# Nanobody swaps against a bacterial DinB-like protein

The starting design is a 120-residue nanobody (VHH) that lies across a mostly helical face of its target, a bacterial DinB-like domain-containing protein.

Target sequence: MDTINVIQELDKVRTVTYQRLAGLTQIQLDARPGQEEAWSLGEIFMHIAIDEIYLREMISRPLREGILPPVGITFLPPPPPYGVDKQTIRFWLERSRSQTLVYIQDWPLQWDSDLRHAGNLEPMNALEWLLGYAGHEASHHRQIDDLVKRFANQ

Starting nanobody: EVQLVESGGGLVQPGGSLRLSCAASGFTRSISNMAWFRQAPGKEREFVAESYFFFPPNYGASVVGRFTMSRDDSKNTVYLQMNSLRAEDTAVYYCAANDWGNTDSDLAYWGQGTLVTVSS

Residues are numbered sequentially along each chain, without an antibody numbering scheme. All structures and changes in binding come from computer prediction, and none is measured at the bench.

In CDR2, Tyr52 rests on the target helix carrying Gly132, Gly135 and His136, while Phe53 through Pro56 cover the target's Leu55, Phe75, Leu121 and Trp129. CDR3 reaches from the target's Glu9 and Lys12 to Met124 and Leu131, and CDR1 holds the target's Glu122. The binder's Phe47, Glu50, Ser105 and Leu107 gather around the target's Arg142, and framework residues extend the interface to the target's Lys149 and Arg150.

Each mutant is built on and compared with the template, the best design up to that point.

## F55V + D104L

F55V + D104L: a far worse binder, by prediction. In the template, Phe55 touches the target's Leu55, Phe75 and His136, and Asp104 forms a salt bridge with the target's Lys12. Valine has less reach and leucine has no charge, so either swap could be costly. The mutant has no reliable modelled pose, and the two effects cannot be separated.

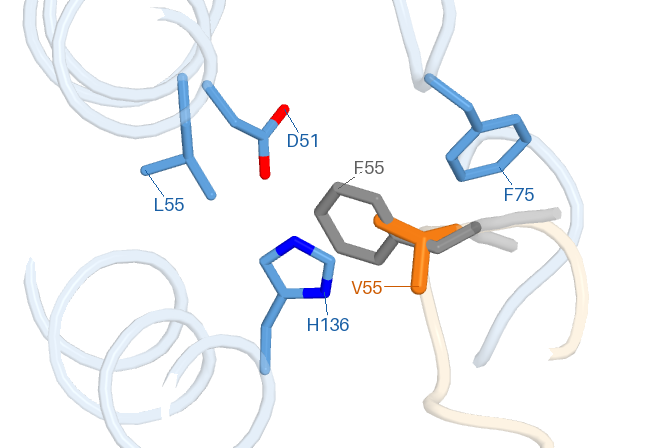
F55V near the target's Asp51, Leu55, Phe75 and His136, with the old side chain gray, the new one orange and target residues blue. Here and below, any dashes link polar atoms that lie close in one sampled model; the discussion ignores those that don't recur across predictions.

## L107F

Introduced into CDR3, L107F gives a predicted affinity that is severely compromised. Leu107 lies against the target's Arg142. An aromatic ring can in principle stack on arginine, but this mutant cannot be placed on the target with confidence, so there are no new contacts to explain the loss.

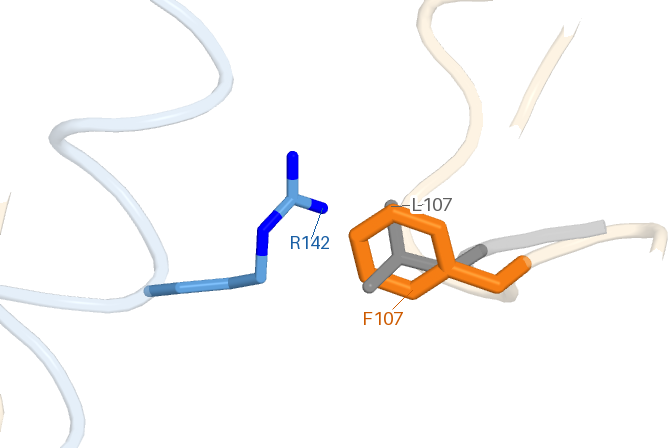
L107F beside the target's Arg142.

## T103I + L107F

The binder carrying T103I + L107F is predicted to underperform the template by a wide margin. Thr103 hydrogen bonds to the target's Glu9 and Lys12 and touches Val13 and Ala134. Isoleucine lacks the hydroxyl for such bonds. Again no dependable pose emerges, but L107F does that by itself, so the cost of T103I is unknown.

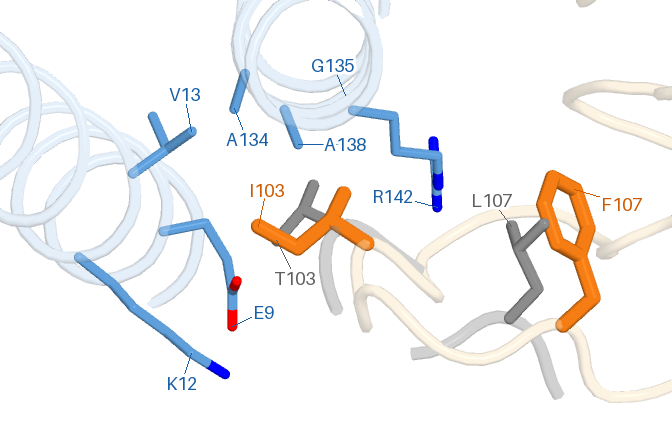
T103I + L107F with the target's Glu9, Lys12, Val13, Ala134 and Arg142.

## Y52L + F55I

Y52L + F55I likely disfavors complex formation, and strongly. Tyr52 hydrogen bonds to the backbone of the target's Gly132 and lies over Gly135 and His136. Glycines leave a helix surface open to a flat ring, which branched leucine may cover poorly. Ile55 removes another ring from beside the target's His136. The pose is too uncertain to apportion the loss.

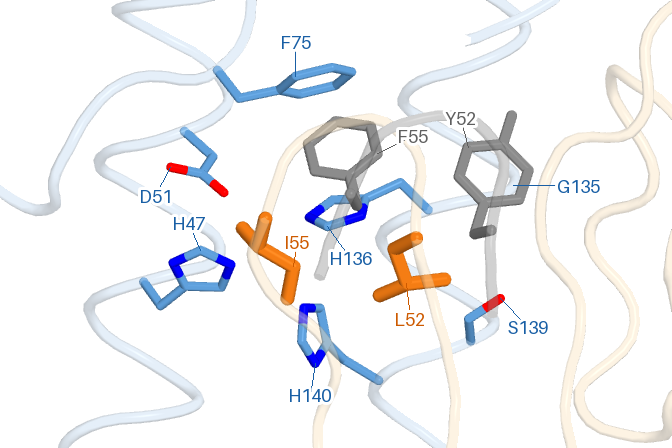
Y52L + F55I near the target's Phe75, Gly135, His136 and Ser139.

## S105E + D106E

If S105E + D106E were made, binding would probably be improved. Ser105 offers only a backbone hydrogen bond to the target's Arg142. Glu105 keeps it, leans on the target's Val16 and forms a salt bridge with Arg20, although it also approaches the target's like-charged Asp145.

Binder position 106 makes no lasting contact as either residue. The longer reach and negative charge of Glu105 are thus the likelier cause, though neither swap is tested alone. This mutant becomes the template.

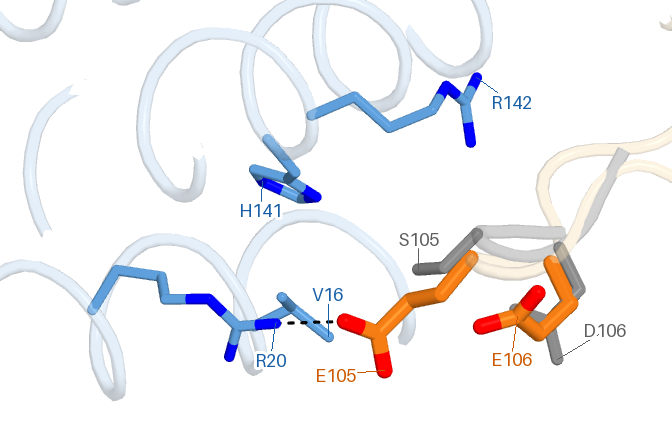
S105E + D106E with the target's Val16, Arg20, His141 and Arg142.

## F54G + L107F

Predicted binding under F54G + L107F is preserved. In this template Phe54 contacts the target's Gly119, Asn120 and Trp129, whereas Gly54 only grazes Leu121. Phe107 lies against the target's Arg142 as leucine does.

Nearby, Phe53 gains contact with the target's Glu122 and Phe55 with Gly132, while Tyr52 loses its hydrogen bond and Ser30 and Asp73 lose some packing. The earlier penalty for L107F evidently depends on context, for reasons the contacts do not reveal. Neither swap is kept.

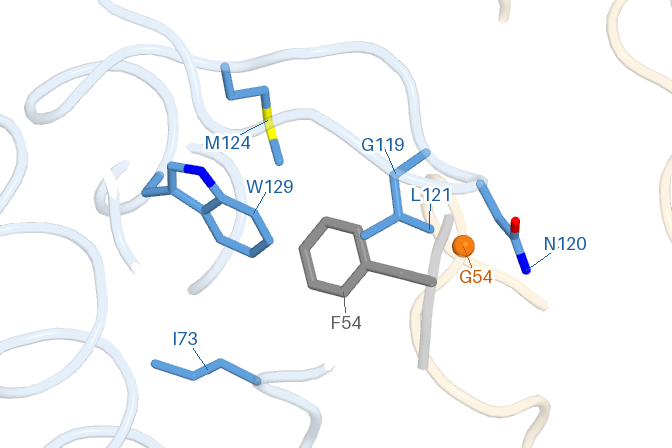
F54G near the target's Gly119, Asn120, Leu121 and Trp129.

## F55M

F55M: a much weaker binder in the model. Met55 touches the target's Phe75 and His136, just as Phe55 does in this template. Elsewhere, Ser30 loses its backbone hydrogen bond to the target's Glu122, and Phe54 leaves Asn120. These small changes hardly explain so large a drop. Possibly a rigid ring fits its aromatic neighbors and steadies the loop better than a flexible chain.

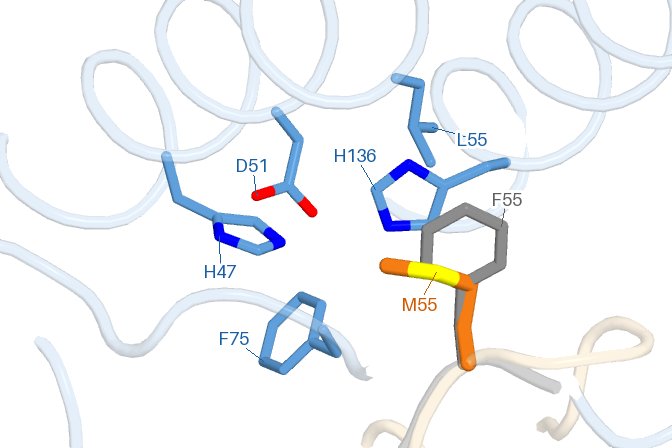
F55M among the target's Leu55, Phe75 and His136.

## Y59F

Placed in CDR2, Y59F gives a computed affinity that is conserved. Tyrosine and phenylalanine both just brush the target's Gln143, so the hydroxyl appears to add little. The template stays.

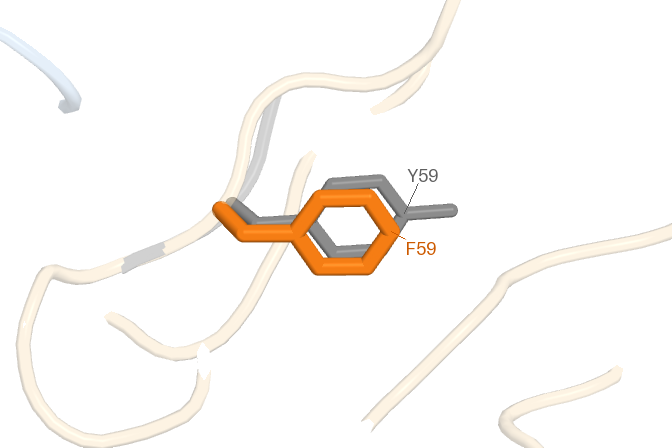
Y59F, with no target residue close enough to be drawn.

## F54G

The mutant carrying F54G alone is expected to match the template in binding. The ring's contacts with the target's Gly119, Asn120 and Trp129 give way to a faint touch on Asn120 and Leu121. Meanwhile the binder's Asn33 gains a hydrogen bond to the backbone of the target's Gly135, and Phe53 meets Glu122. These gains may offset the loss, or the ring may contribute little. The swap is not carried forward.

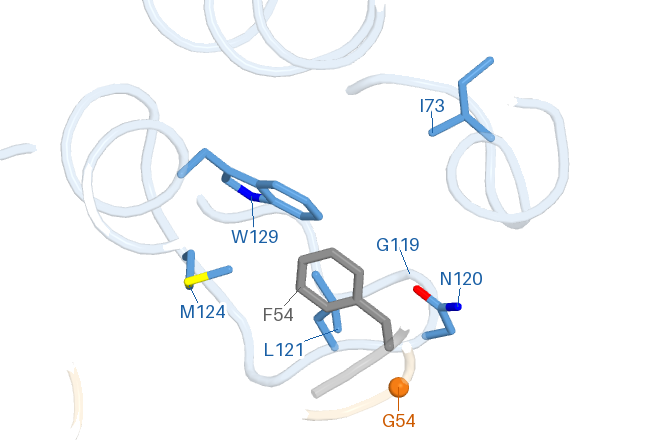
F54G with the target's Gly119, Asn120, Leu121 and Trp129.

## F54E

F54E likely disfavors formation of the complex. Glu54 still lies against the target's Asn120 and Trp129, and it adds hydrogen bonds to Asn120 and to the backbone of Asn120 and Leu121. Since glycine is tolerated, losing the ring is an unlikely explanation. More plausibly, bringing a charge into this largely nonpolar patch costs more in lost hydration than the new bonds repay.

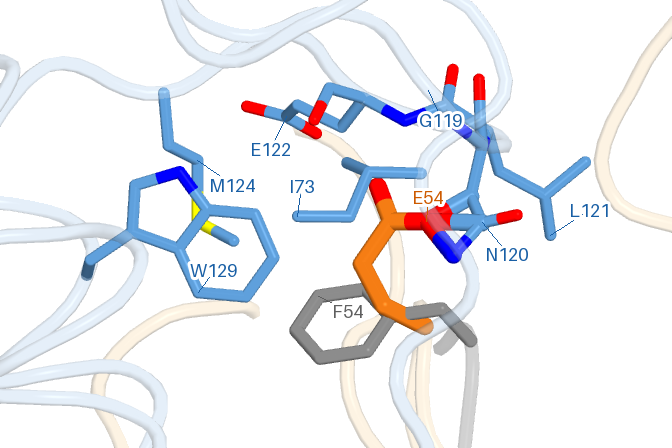
F54E beside the target's Asn120, Leu121, Glu122 and Trp129.

## L107P

If L107P were made, binding would probably be badly compromised. Leu107 rests on the target's Arg142, which proline scarcely reaches. Ser30 also loses a hydrogen bond to the target's Glu122, and Phe47 loses contact with Asp146. Proline restricts the backbone and may distort CDR3, besides giving up packing that both leucine and phenylalanine can supply on this template.

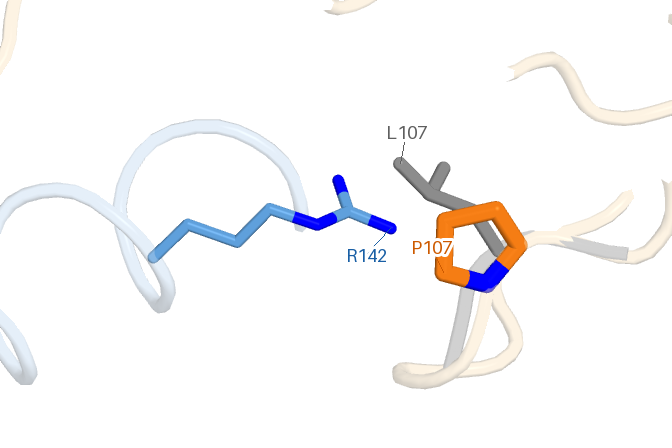
L107P next to the target's Arg142.

## N33D

Modelled binding under N33D is improved. In CDR1, Asn33 only skims the target's Gly135, Ser139 and Arg142. Aspartate is nearly the same shape but charged, and it forms a salt bridge with Arg142, the likely source of the gain. Tyr52 also picks up contact with the target's Ser139, while Ser30 gives up a hydrogen bond to Glu122. This mutant becomes the template.

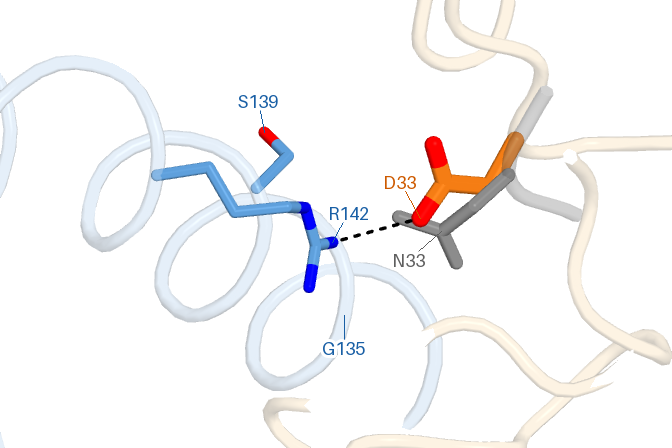
N33D facing the target's Gly135, Ser139 and Arg142.

## N102S

N102S: no appreciable change in predicted binding. Asn102 in CDR3 has no persistent partner on the target, and Ser102 comes only marginally into contact with Gly135. Exchanging small polar residues here seems to matter little, and the swap is not kept.

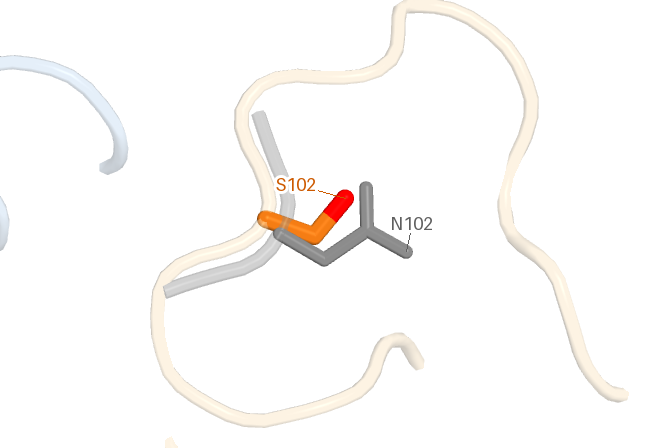
N102S, with no target residue near enough to appear.

## F54G

Introduced into the Asp33 template, F54G gives an expected affinity that is conserved. Phe54 now lies against the target's Ile73 and Trp129, and Gly54 holds no stable contact. The ring's partners shift between templates and its removal is tolerated, which suggests that it is no anchor. The template is unchanged.

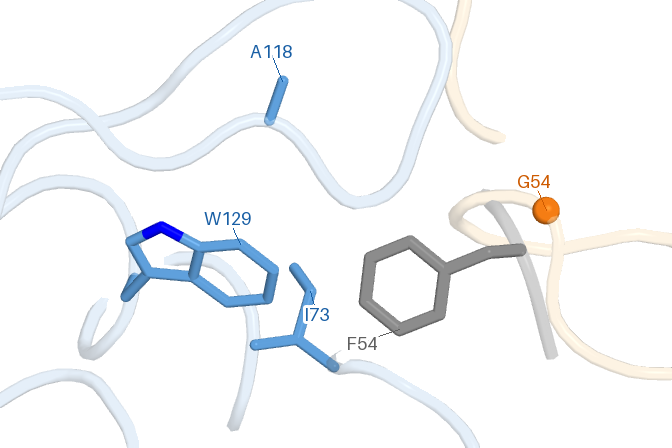
F54G near the target's Ile73, Ala118 and Trp129.

## T28S

The binder carrying T28S matches the template in computed binding. Neither residue at this CDR1 position engages the target consistently, so the lost methyl group has no evident role at the interface. The template keeps Thr28.

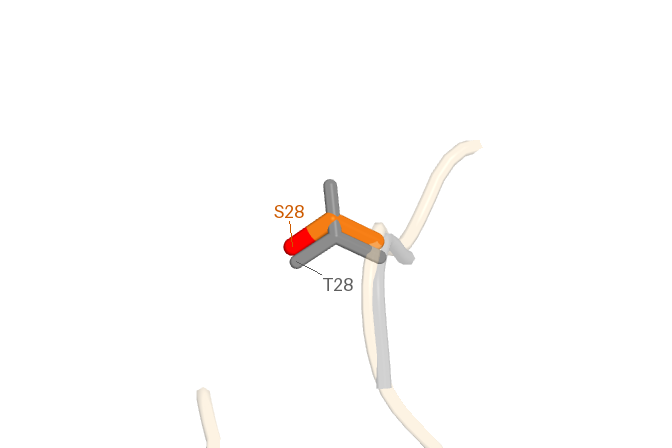
T28S, with no target residue within drawing range.

## Y52T

Y52T likely weighs heavily against complex formation. Tyr52 spans the target's Gly132, Gly135, His136 and Ser139 and hydrogen bonds to the Gly132 backbone. Thr52 reaches only His136, which it touches and hydrogen bonds to. Phe53 gains contact with the target's Trp129 and Gly132, and Phe54 with Ile59, but this does not make up the loss. Broad coverage of the helix probably matters most, since the tyrosine's hydrogen bond disappears in F54G + L107F at no net cost.

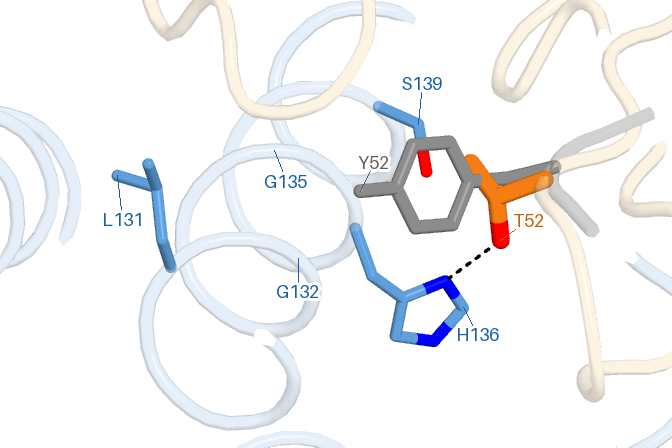
Y52T against the target's Gly132, Gly135, His136 and Ser139.

## P56E

If P56E were made, binding would probably be compromised. Pro56 sits against the target's Phe75, while Glu56 finds no regular partner. Proline offers a nonpolar ring that suits an aromatic face and may also hold the CDR2 turn in shape. Glutamate does neither.

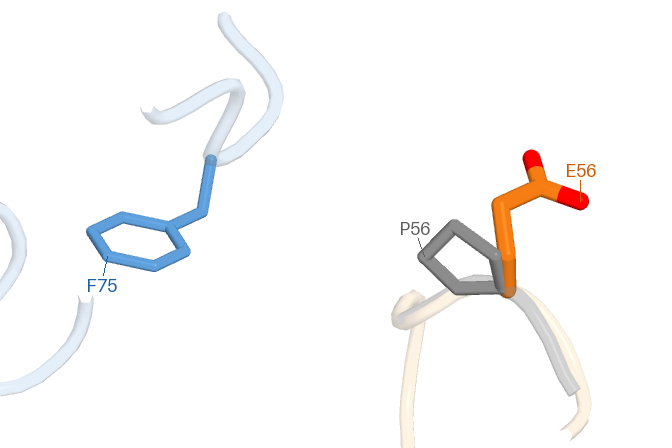
P56E beside the target's Phe75.

## D99E + N102S

Under D99E + N102S, predicted binding is preserved. Neither aspartate nor glutamate at binder position 99 keeps hold of the target. Asn102 has no firm contact either, and Ser102 again just grazes the target's Gly135. Both conservative swaps leave the interface much as it is, and neither is kept.

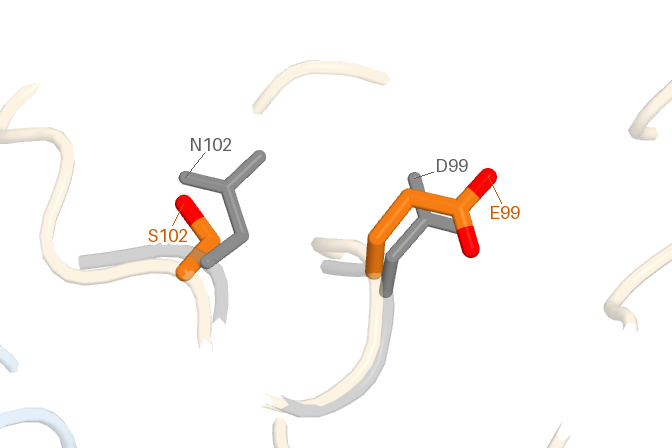
D99E + N102S, with no target residue close enough to be shown.

## The best design

The best design carries N33D + S105E + D106E. Its predicted binding is far better than that of the starting design, and confidence in the modelled interface is moderate.

Final nanobody: EVQLVESGGGLVQPGGSLRLSCAASGFTRSISDMAWFRQAPGKEREFVAESYFFFPPNYGASVVGRFTMSRDDSKNTVYLQMNSLRAEDTAVYYCAANDWGNTDEELAYWGQGTLVTVSS

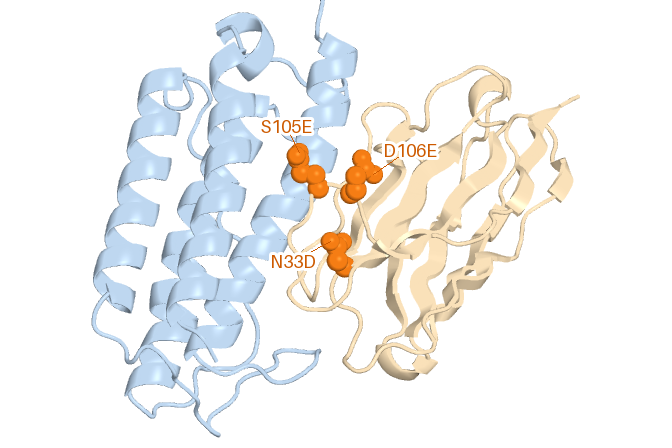
The whole final complex, with the target pale blue, the binder pale orange and the side chains that differ from the start as orange spheres.

## What this target wants from a binder

The predictions favor acidic side chains within reach of the target's arginines. Asp33 joins Glu50 at the target's Arg142, and Glu105 pairs with Arg20, although its benefit is seen only together with D106E.

They also favor rings in CDR2: tyrosine at 52 over the glycine-bearing helix, phenylalanine at 55 beside the target's His136, and proline at 56 against Phe75. Leucine is the safest choice at binder position 107, where phenylalanine is tolerated in only one context. Thr103 and Asp104 make polar contacts with the target's Lys12 and are reasonable to keep, though neither is tested alone.

Binder positions 28, 59, 99 and 102 accept conservative swaps, and 54 accepts glycine, all without predicted gain. The predictions argue against glutamate at 54 or 56, non-aromatic replacements at 52 or 55, and proline at 107. Negative charge appears to help where a target arginine can meet it, and to hurt along the nonpolar patch under CDR2.